# A nanobody on the helical face of a core-binding domain

This nanobody covers a mostly helical patch on the core-binding (CB) domain-containing protein of *Xenorhabdus cabanillasii*. Aspartates and lysines share the surface with leucines, asparagines and a histidine, and the binder meets them mainly through its CDR2 and CDR3 loops.

Target sequence: MRAAELERNGVSTQNDTEDLTVGDLLHKYLNDPDLGGKAGKTKKYVLNMLLDSDLSKLTLSELSVSHIIEYCKQRRSTGITPSTINHDVSYLTSVLKSAKPIYNIDYVSNPAYEARPLLIQMG

Starting nanobody: QVQLVESGGGLVQAGGSLRLACIASGRTSSIEAMAWFRQAPGKEREFVAAIYDGSRLNYYGESVKGRFTISRDNAKNTVYLQMNRLKPEDTAVYFCAASRSRRYTEQLGPSAAFWGQGTQVTVSS

Predicted structure:
């Protein structure tokens, strides 16, 4: 239990998957007792910061590598190290990866994963 | 300052329905989420439902999924809770809450910045 119940809550809007937001997916993931519900304190903290960010208001189809990079630049300006930011982006990578196989959302892109080489290059 | 006023509570027989409303007034432009919580006598406050600005999905506590629906009318800054197939266990004071944060962990959260005074819902068997 209760991925199916979480999917059912999300499934009520499944046929509009291009309209689902990053925030919607983050909430589904955090609400999942087998995935986000089991996450450690640090991962939950990072995912909640993403919920508070402008990223969360973008639809999944709108989310791009440039949005990820801009978010990371903003995080870095607050003194967070590049290494910490790269780890934080890996948490978002995991969430985006769950969309199709776990929640049956027709979304297979992973801009957070694609952003990683650029983030490493930038420092 | 944000003020939240609930209405629509009352007495209803099991199996019945009620629709609660919560009207937000004041400086509402920075509210990112609105939610319903409930508290039965002698129990801790329990999350019922939440609606996030810009979101396509709404969120529900386990005990109310499939029976309750949260919705919003942005023109009036009003959030509704449609409660169907009510059970005696749904008896509680229902509180409206508003937050400037979209954080998930705050669904039970003390960082909900604003709370209404509550409306009583009583479900008789």
């Amino acid at each position: 239990m209760r991925a199916a119940e979480l999917e059912r809550n999300g499934v009520s809007t499944q046929n509009d998957t291009e309209d689902l937001t990053v925030g919607d997916l983050l909430h589904k993931y955090l609400n999942d007792p087998d995935l986000g519900g089991k996450a450690g304190k640090t991962k939950k903290y990072v995912l909640n910061m993403l919920l508070d960010s402008d990223l969360s208001k973008l639809t999944l189809s709108e989310l791009s590598v440039s949005h990820i990079i801009e978010y990371c630049k903003q995080r870095r300006s607050t003194g967070i190290t590049p290494s910490t930011i790269n780890h934080d982006v890996s948490y978002l990578t995991s969430v985006l990866k769950s969309a199709k196989p776990i929640y049956n959302i027709d979304y297979v892109s992973n801009p957070a994963y694609e952003a990683r080489p650029l983030l490493i290059q930038m420092g | 300052q944000v003020q939240l006023v609930e209405s629509g509570g009352g007495l209803v027989q099991a199996g019945g329905s009620l629709r609660l409303a919560c009207i937000a007034s004041g400086r509402t432009s920075s509210i990112e989420a609105m939610a319903w919580f409930r508290q039965a006598p002698g129990k801790e406050r329990e999350f019922v439902a939440a609606i996030y600005d810009g979101s396509r999905l709404n969120y529900y506590g386990e005990s109310v999924k499939g029976r309750f629906t949260i919705s919003r009318d942005n023109a009036k800054n009003t959030v509704y809770l449609q409660m169907n197939r009510l059970k005696p266990e749904d008896t509680a004071v229902y509180f409206c809450a508003a937050s400037r944060s979209r954080r998930y962990t705050e669904q039970l959260g003390p960082s909900a910045a604003f709370w209404g005074q509550g409306t009583q819902v009583t479900v008789s068997s």

All structures and outcomes here come from computation rather than measurement. Each variant is made from, and compared with, the baseline, meaning the best design so far. Mutations are always in the binder, and numbering runs sequentially along each chain.

## The loops over target Asp24, His27 and Asp52

The first variant has threonine in place of Leu57, aspartate in place of Ser101 and isoleucine in place of Thr105. In CDR2, Leu57 rests against target Leu20, Asp24 and Lys28. In CDR3, Ser101 hydrogen-bonds to target Asp52, and Thr105 grazes target Asn48. The combination is predicted to be highly detrimental to binding. No reliable pose emerges, perhaps partly because the new aspartate repels Asp52.

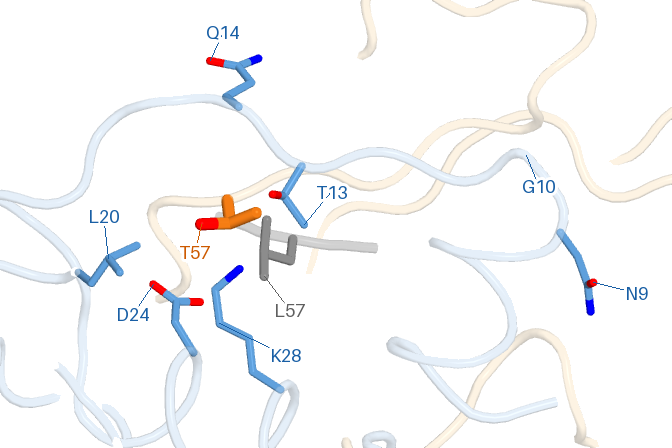
Threonine (orange) in place of Leu57 (gray), with target residues including Leu20, Asp24 and Lys28 in blue. In every panel, a dashed line is a polar contact in that particular model; the discussion ignores those that don't recur across predictions.

Next come lysine in place of Arg56, phenylalanine in place of Arg102 and tryptophan in place of Tyr104. Arg56 forms a salt bridge with target Asp19, Arg102 hydrogen-bonds to target Ser56 and nearby backbone, and Tyr104 covers target His27, Leu30 and Asn31. Predicted binding appears greatly diminished, with no dependable placement. Phenylalanine cannot make arginine's side-chain hydrogen bonds, which may contribute.

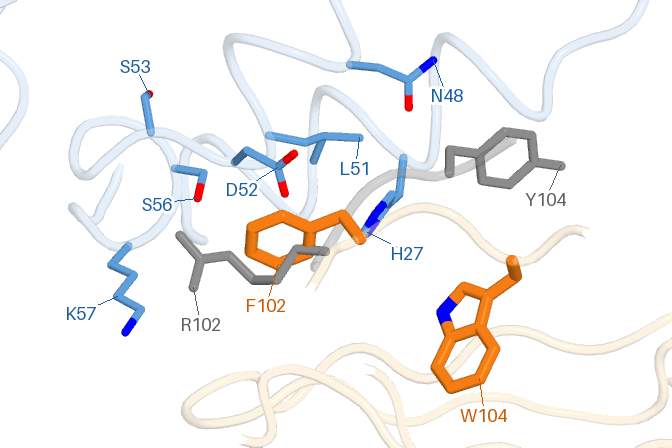
Binder Phe102 and Trp104, overlaid on the baseline pose near target His27, Asn48 and Ser56.

The binder is changed by arginine in place of Leu57, beside target Leu20 and Lys28, and glycine in place of Ser101, a partner of target Asp52. What follows for modelled binding is severe impairment. The pose is uncertain, but arginine may repel Lys28, and glycine has no hydroxyl to offer Asp52.

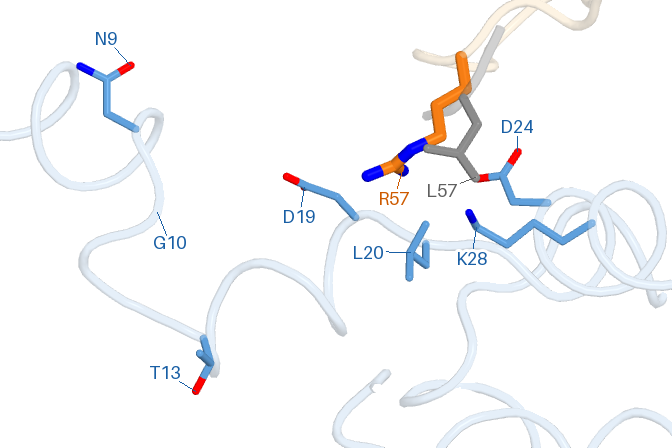
Arginine in place of Leu57, with target Leu20, Asp24 and Lys28.

Serine in place of Tyr52 and tyrosine in place of Arg102 alter residues that lean on target His27 and Lys57, respectively. The computed complex seems far more loosely bound, without a settled geometry. Losing both the ring against His27 and arginine's polar contacts could loosen the two loops together.

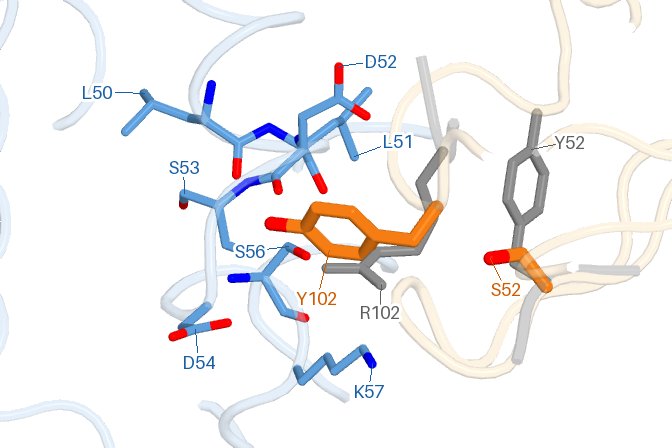
Binder Tyr102 and Ser52, overlaid on the baseline pose with target Leu51, Ser56 and Lys57.

Alanine in place of Tyr52 and glycine in place of Ser55 change CDR2 where it meets target His27 and hydrogen-bonds to target Asp24. The predicted grip is sharply loosened, and the binder has no clear position. These smaller residues may leave His27 uncovered and the loop more mobile.

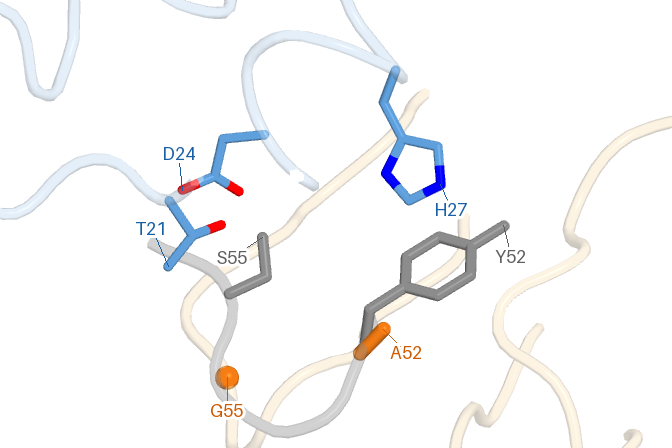
Binder Gly55 and Ala52, overlaid on the baseline pose with target Thr21, Asp24 and His27.

Another variant puts arginine in place of Tyr52, tryptophan in place of Tyr59 and glutamate in place of Tyr104. All three tyrosines lie against target His27. Expected affinity is much lower than the baseline's. No trustworthy contacts emerge, but adding charge and bulk around that histidine plausibly upsets the fit.

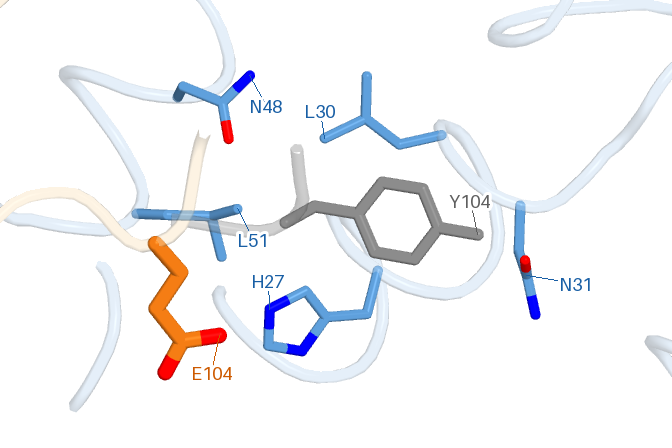
Glutamate in place of Tyr104, overlaid on the baseline pose with target His27, Leu30 and Asn31.

Tryptophan in place of Tyr52 and methionine in place of Tyr59, both beside target His27, accompany tyrosine in place of Arg103, which forms a salt bridge with target Asp52. The set is predicted to harm binding badly, leaving the pose unresolved. Neutral tyrosine cannot keep that salt bridge, one possible cause.

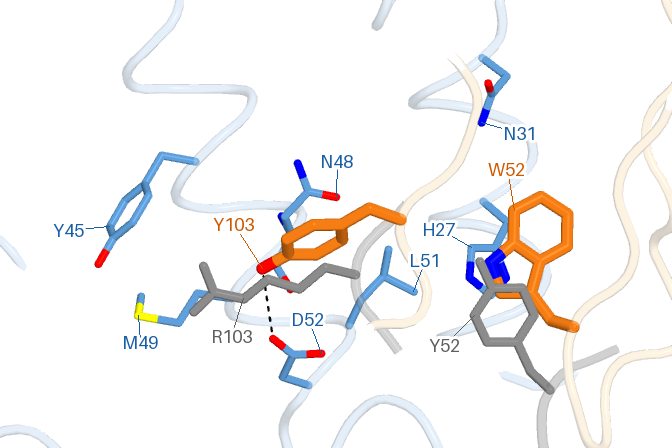
Binder Tyr103 and Trp52, with target His27, Asn48 and Asp52.

Aspartate in place of Arg56 changes the partner of target Asp19, while valine in place of Tyr104 changes the cover over target Leu30 and Asn31. Modelled binding appears much diminished, with no convincing pose. An acid near target Asp19 and Asp24 probably turns attraction into repulsion.

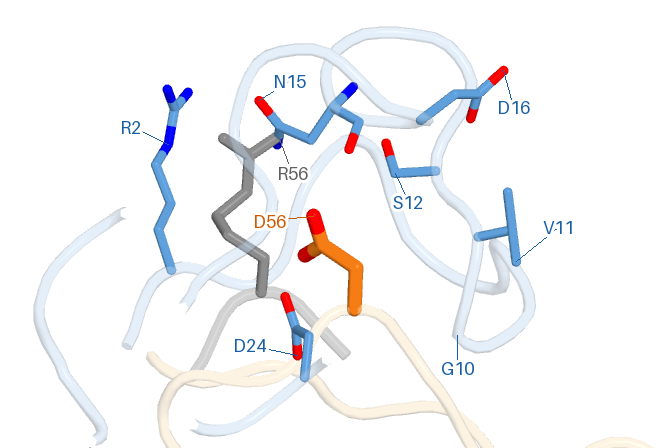
Aspartate in place of Arg56, with target Asn15, Asp16 and Asp24.

The binder next takes histidine in place of Tyr52, against target His27, and serine in place of Thr105, which brushes target Asn48. A large impairment of predicted binding follows. Both mutations are fairly conservative, and without a reliable pose the contacts cannot explain the drop.

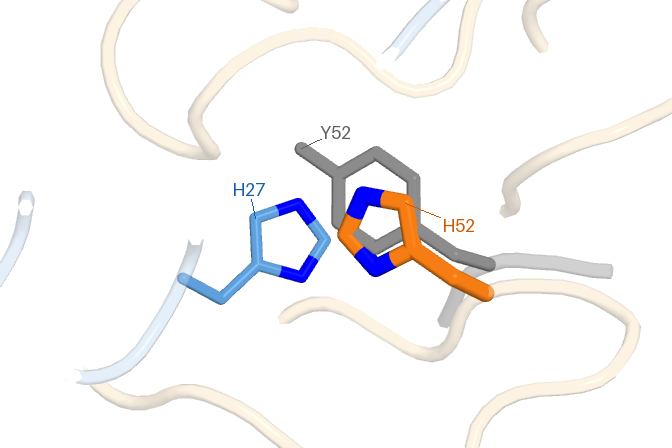
Histidine in place of Tyr52, with target His27.

Asparagine in place of Ser55, glutamine in place of Ser101 and glycine in place of Arg102 alter side chains that hydrogen-bond to target Asp24, Asp52 and Ser56, respectively. The modelled complex seems much looser, and its arrangement is uncertain. Glycine lacks arginine's reach, and the longer amides may not fit where the serines do.

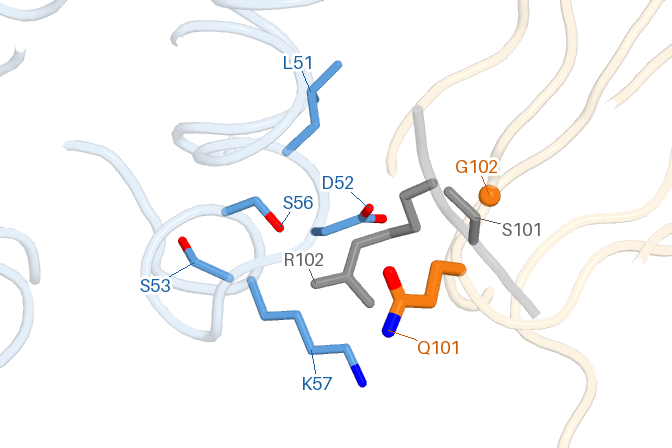
Binder Gly102 and Gln101, overlaid on the baseline pose with target Asp52, Ser56 and Lys57.

## From target Leu30 across to Lys57

Still on the starting design, serine in place of Tyr104 comes with lysine in place of Pro110. The tyrosine sits on target His27, Leu30 and Asn31, while the proline has no lasting target contact. The predicted grip is greatly tightened, and both mutations enter the baseline.

Ser104 keeps the contact with target Leu30 and the backbone hydrogen bond to target Asn48, and its hydroxyl also bonds to Asn48. Binder Thr105 now hydrogen-bonds to target Asn31 and binder Glu106 forms a salt bridge with target Lys44, although binder Ser55 loses its bond to target Asp24. A smaller residue at 104 may let CDR3 settle differently. Lys110 makes no steady contact but could reshape the loop, so neither mutation earns the credit alone.

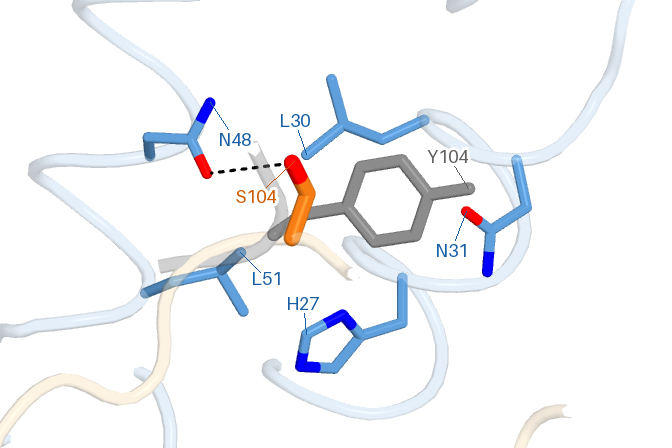
Serine in place of Tyr104, with target Leu30, Asn31 and Asn48.

On this baseline, glycine in place of Leu57 and leucine in place of Arg102 alter contacts with target Leu20 and Ser56, respectively. Computed affinity is far lower, and no firm pose results. The pair probably gives up nonpolar packing in CDR2 and hydrogen bonding in CDR3.

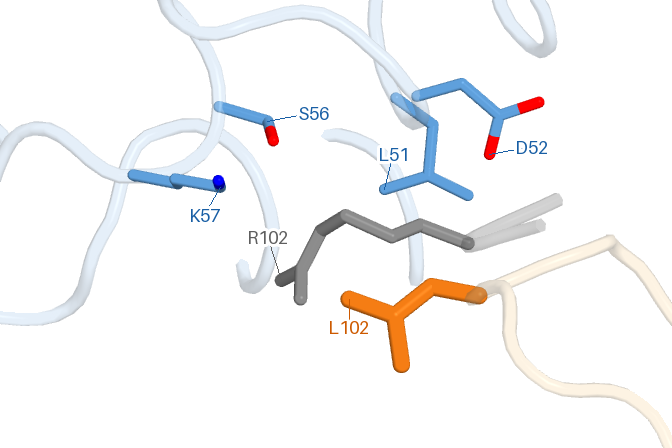
Leucine in place of Arg102, with target Asp52, Ser56 and Lys57.

Leucine in place of Tyr52 and lysine in place of Leu57 change the residues lying on target His27 and on target Leu20 and Asp24. They are predicted to be strongly detrimental to binding, with placement unclear. Leucine may poorly imitate a flat ring, and lysine's charge may not suit Leu20.

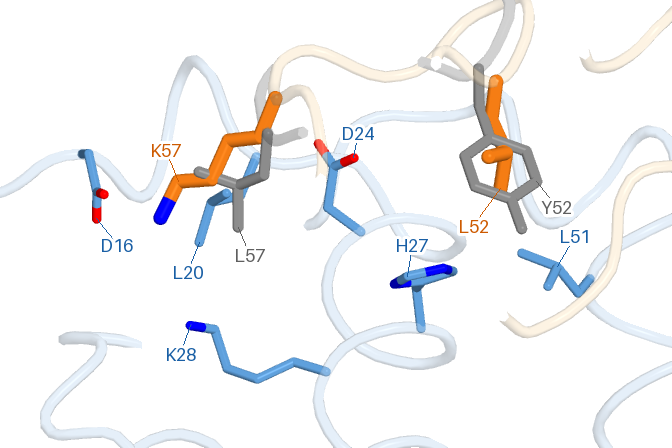
Binder Lys57 and Leu52, with target Leu20, Asp24 and His27.

Methionine in place of Leu57, beside target Leu20, is paired with glutamate in place of Arg102, which bonds to target Ser56 and lies close to the likewise positive target Lys57. Predicted binding appears sharply diminished, with no credible pose. Charge reversal looks attractive here, but arginine's reach and hydrogen bonding may outweigh the repulsion. Methionine could also contribute.

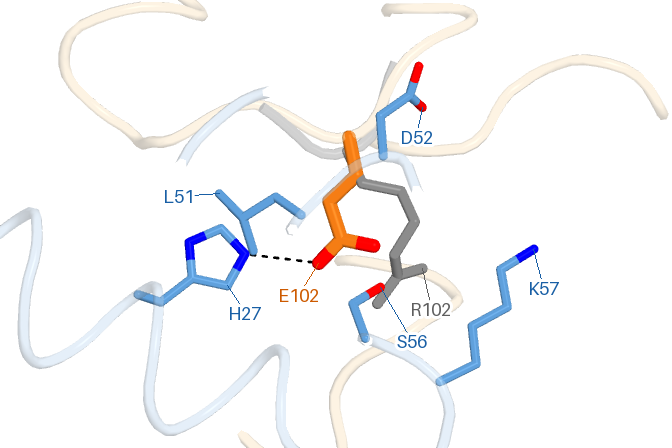
Glutamate in place of Arg102, with target Asp52, Ser56 and Lys57.

## Around target Asn31 and Asn48

The binder receives asparagine in place of Tyr59, which rests on target His27, and asparagine in place of Ser104, which touches target Leu30 and Asn48. What follows for predicted binding is enhancement, and both are carried forward.

Asn59 stays against His27 and adds a hydrogen bond to target Asn31. Asn104 bonds to both His27 and Asn31, giving up serine's side-chain bond to Asn48 while keeping the backbone bond and the Leu30 contact. Amides both donate and accept hydrogen bonds, which likely suits this polar patch.

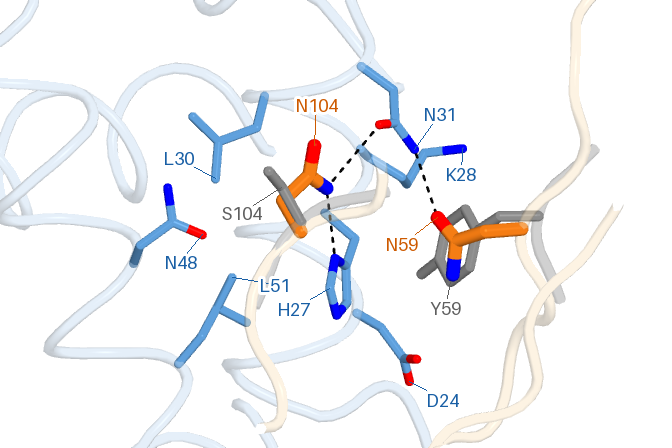
Binder Asn104 and Asn59, with target His27, Leu30, Asn31 and Asn48.

Arginine in place of Tyr52 and arginine in place of Asn59 alter neighbours of target His27, the latter also bonded to target Asn31. The predicted complex seems far more loosely bound and lacks a well-defined pose. Two long, positive side chains may crowd and repel each other here.

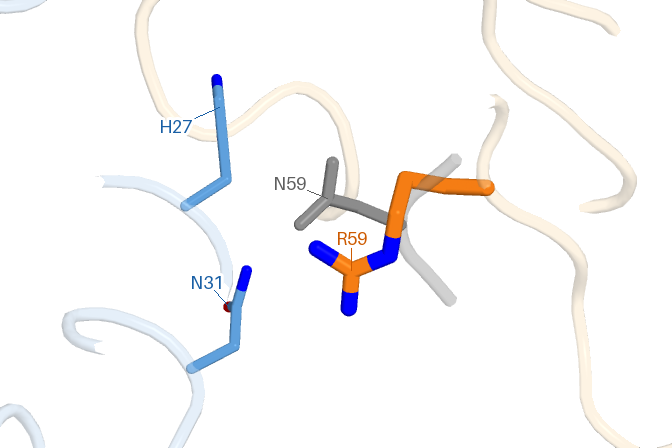
Arginine in place of Asn59, with target His27 and Asn31.

CDR3 is altered by aspartate in place of Ser99, phenylalanine in place of Thr105 and tyrosine in place of Gln107. Ser99 has no steady target contact, while Thr105 and Gln107 only skim target Asn31 and Asn48, respectively. The modelled grip is tightened, and all three join the baseline.

Tyr107 lies against target Lys44, Tyr45 and Asn48, whereas Asp99 and Phe105 have no persistent target partners. Binder Arg102 gains a backbone hydrogen bond to target His27 but leaves target Leu51. Binder Glu32 loses its salt bridge to target Lys57, and binder Ser101 its bond to target Asp52. The broad tyrosine ring may outweigh these losses, though its effect is not isolated.

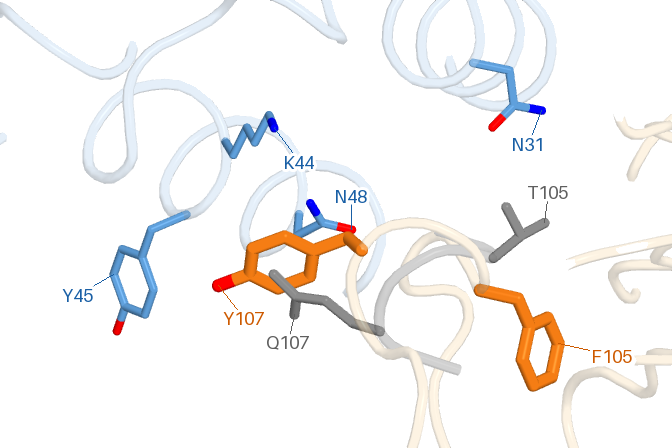
Binder Tyr107 and Phe105, with target Asn31, Lys44, Tyr45 and Asn48.

Glycine in place of Ser55 comes with proline in place of Glu106. The serine now only grazes target Thr21, Asp24 and His27, and the glutamate brushes target Asn31. Expected affinity is far lower, with no secure pose. Such light contacts hardly explain this, but glycine's flexibility or proline's rigidity may distort the loops.

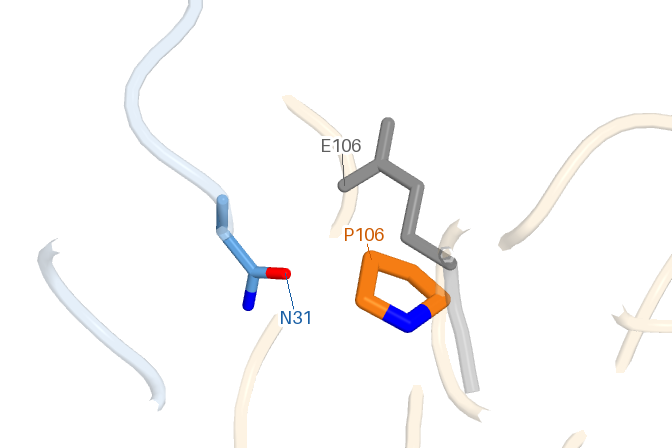
Proline in place of Glu106, overlaid on the baseline pose with target Asn31.

## The whole interface

The best design carries Asn59, Asp99, Asn104, Phe105, Tyr107 and Lys110. Its interface is confidently modelled, and its predicted binding is far better than the starting nanobody's.

Final nanobody: QVQLVESGGGLVQAGGSLRLACIASGRTSSIEAMAWFRQAPGKEREFVAAIYDGSRLNNYGESVKGRFTISRDNAKNTVYLQMNRLKPEDTAVYFCAADRSRRNFEYLGKSAAFWGQGTQVTVSS

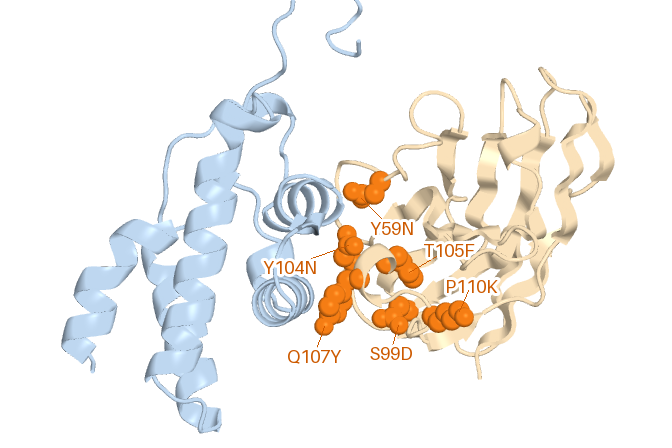
The final complex, with the target pale blue, the binder pale orange and side chains that differ from the start as orange spheres.

In CDR2, the predictions favor Tyr52 against target His27, Arg56 beside target Asp19 and Asp24, and nonpolar Leu57 on target Leu20. In CDR3, they favor two arginines: Arg102 hydrogen-bonding to target Ser56 and the backbone of target Ser53, and Arg103 pairing with target Asp52. They also favor compact, neutral amides at binder positions 59 and 104, facing target His27 and Asn31, and an aromatic ring at 107 against target Lys44, Tyr45 and Asn48.

The predictions disfavor combinations that replace binder Tyr52, Leu57 or Arg102, put acids beside the target's aspartates, or introduce glycine or proline into the contacting loops. Because every variant changes several residues at once, the preference at any single position remains an inference.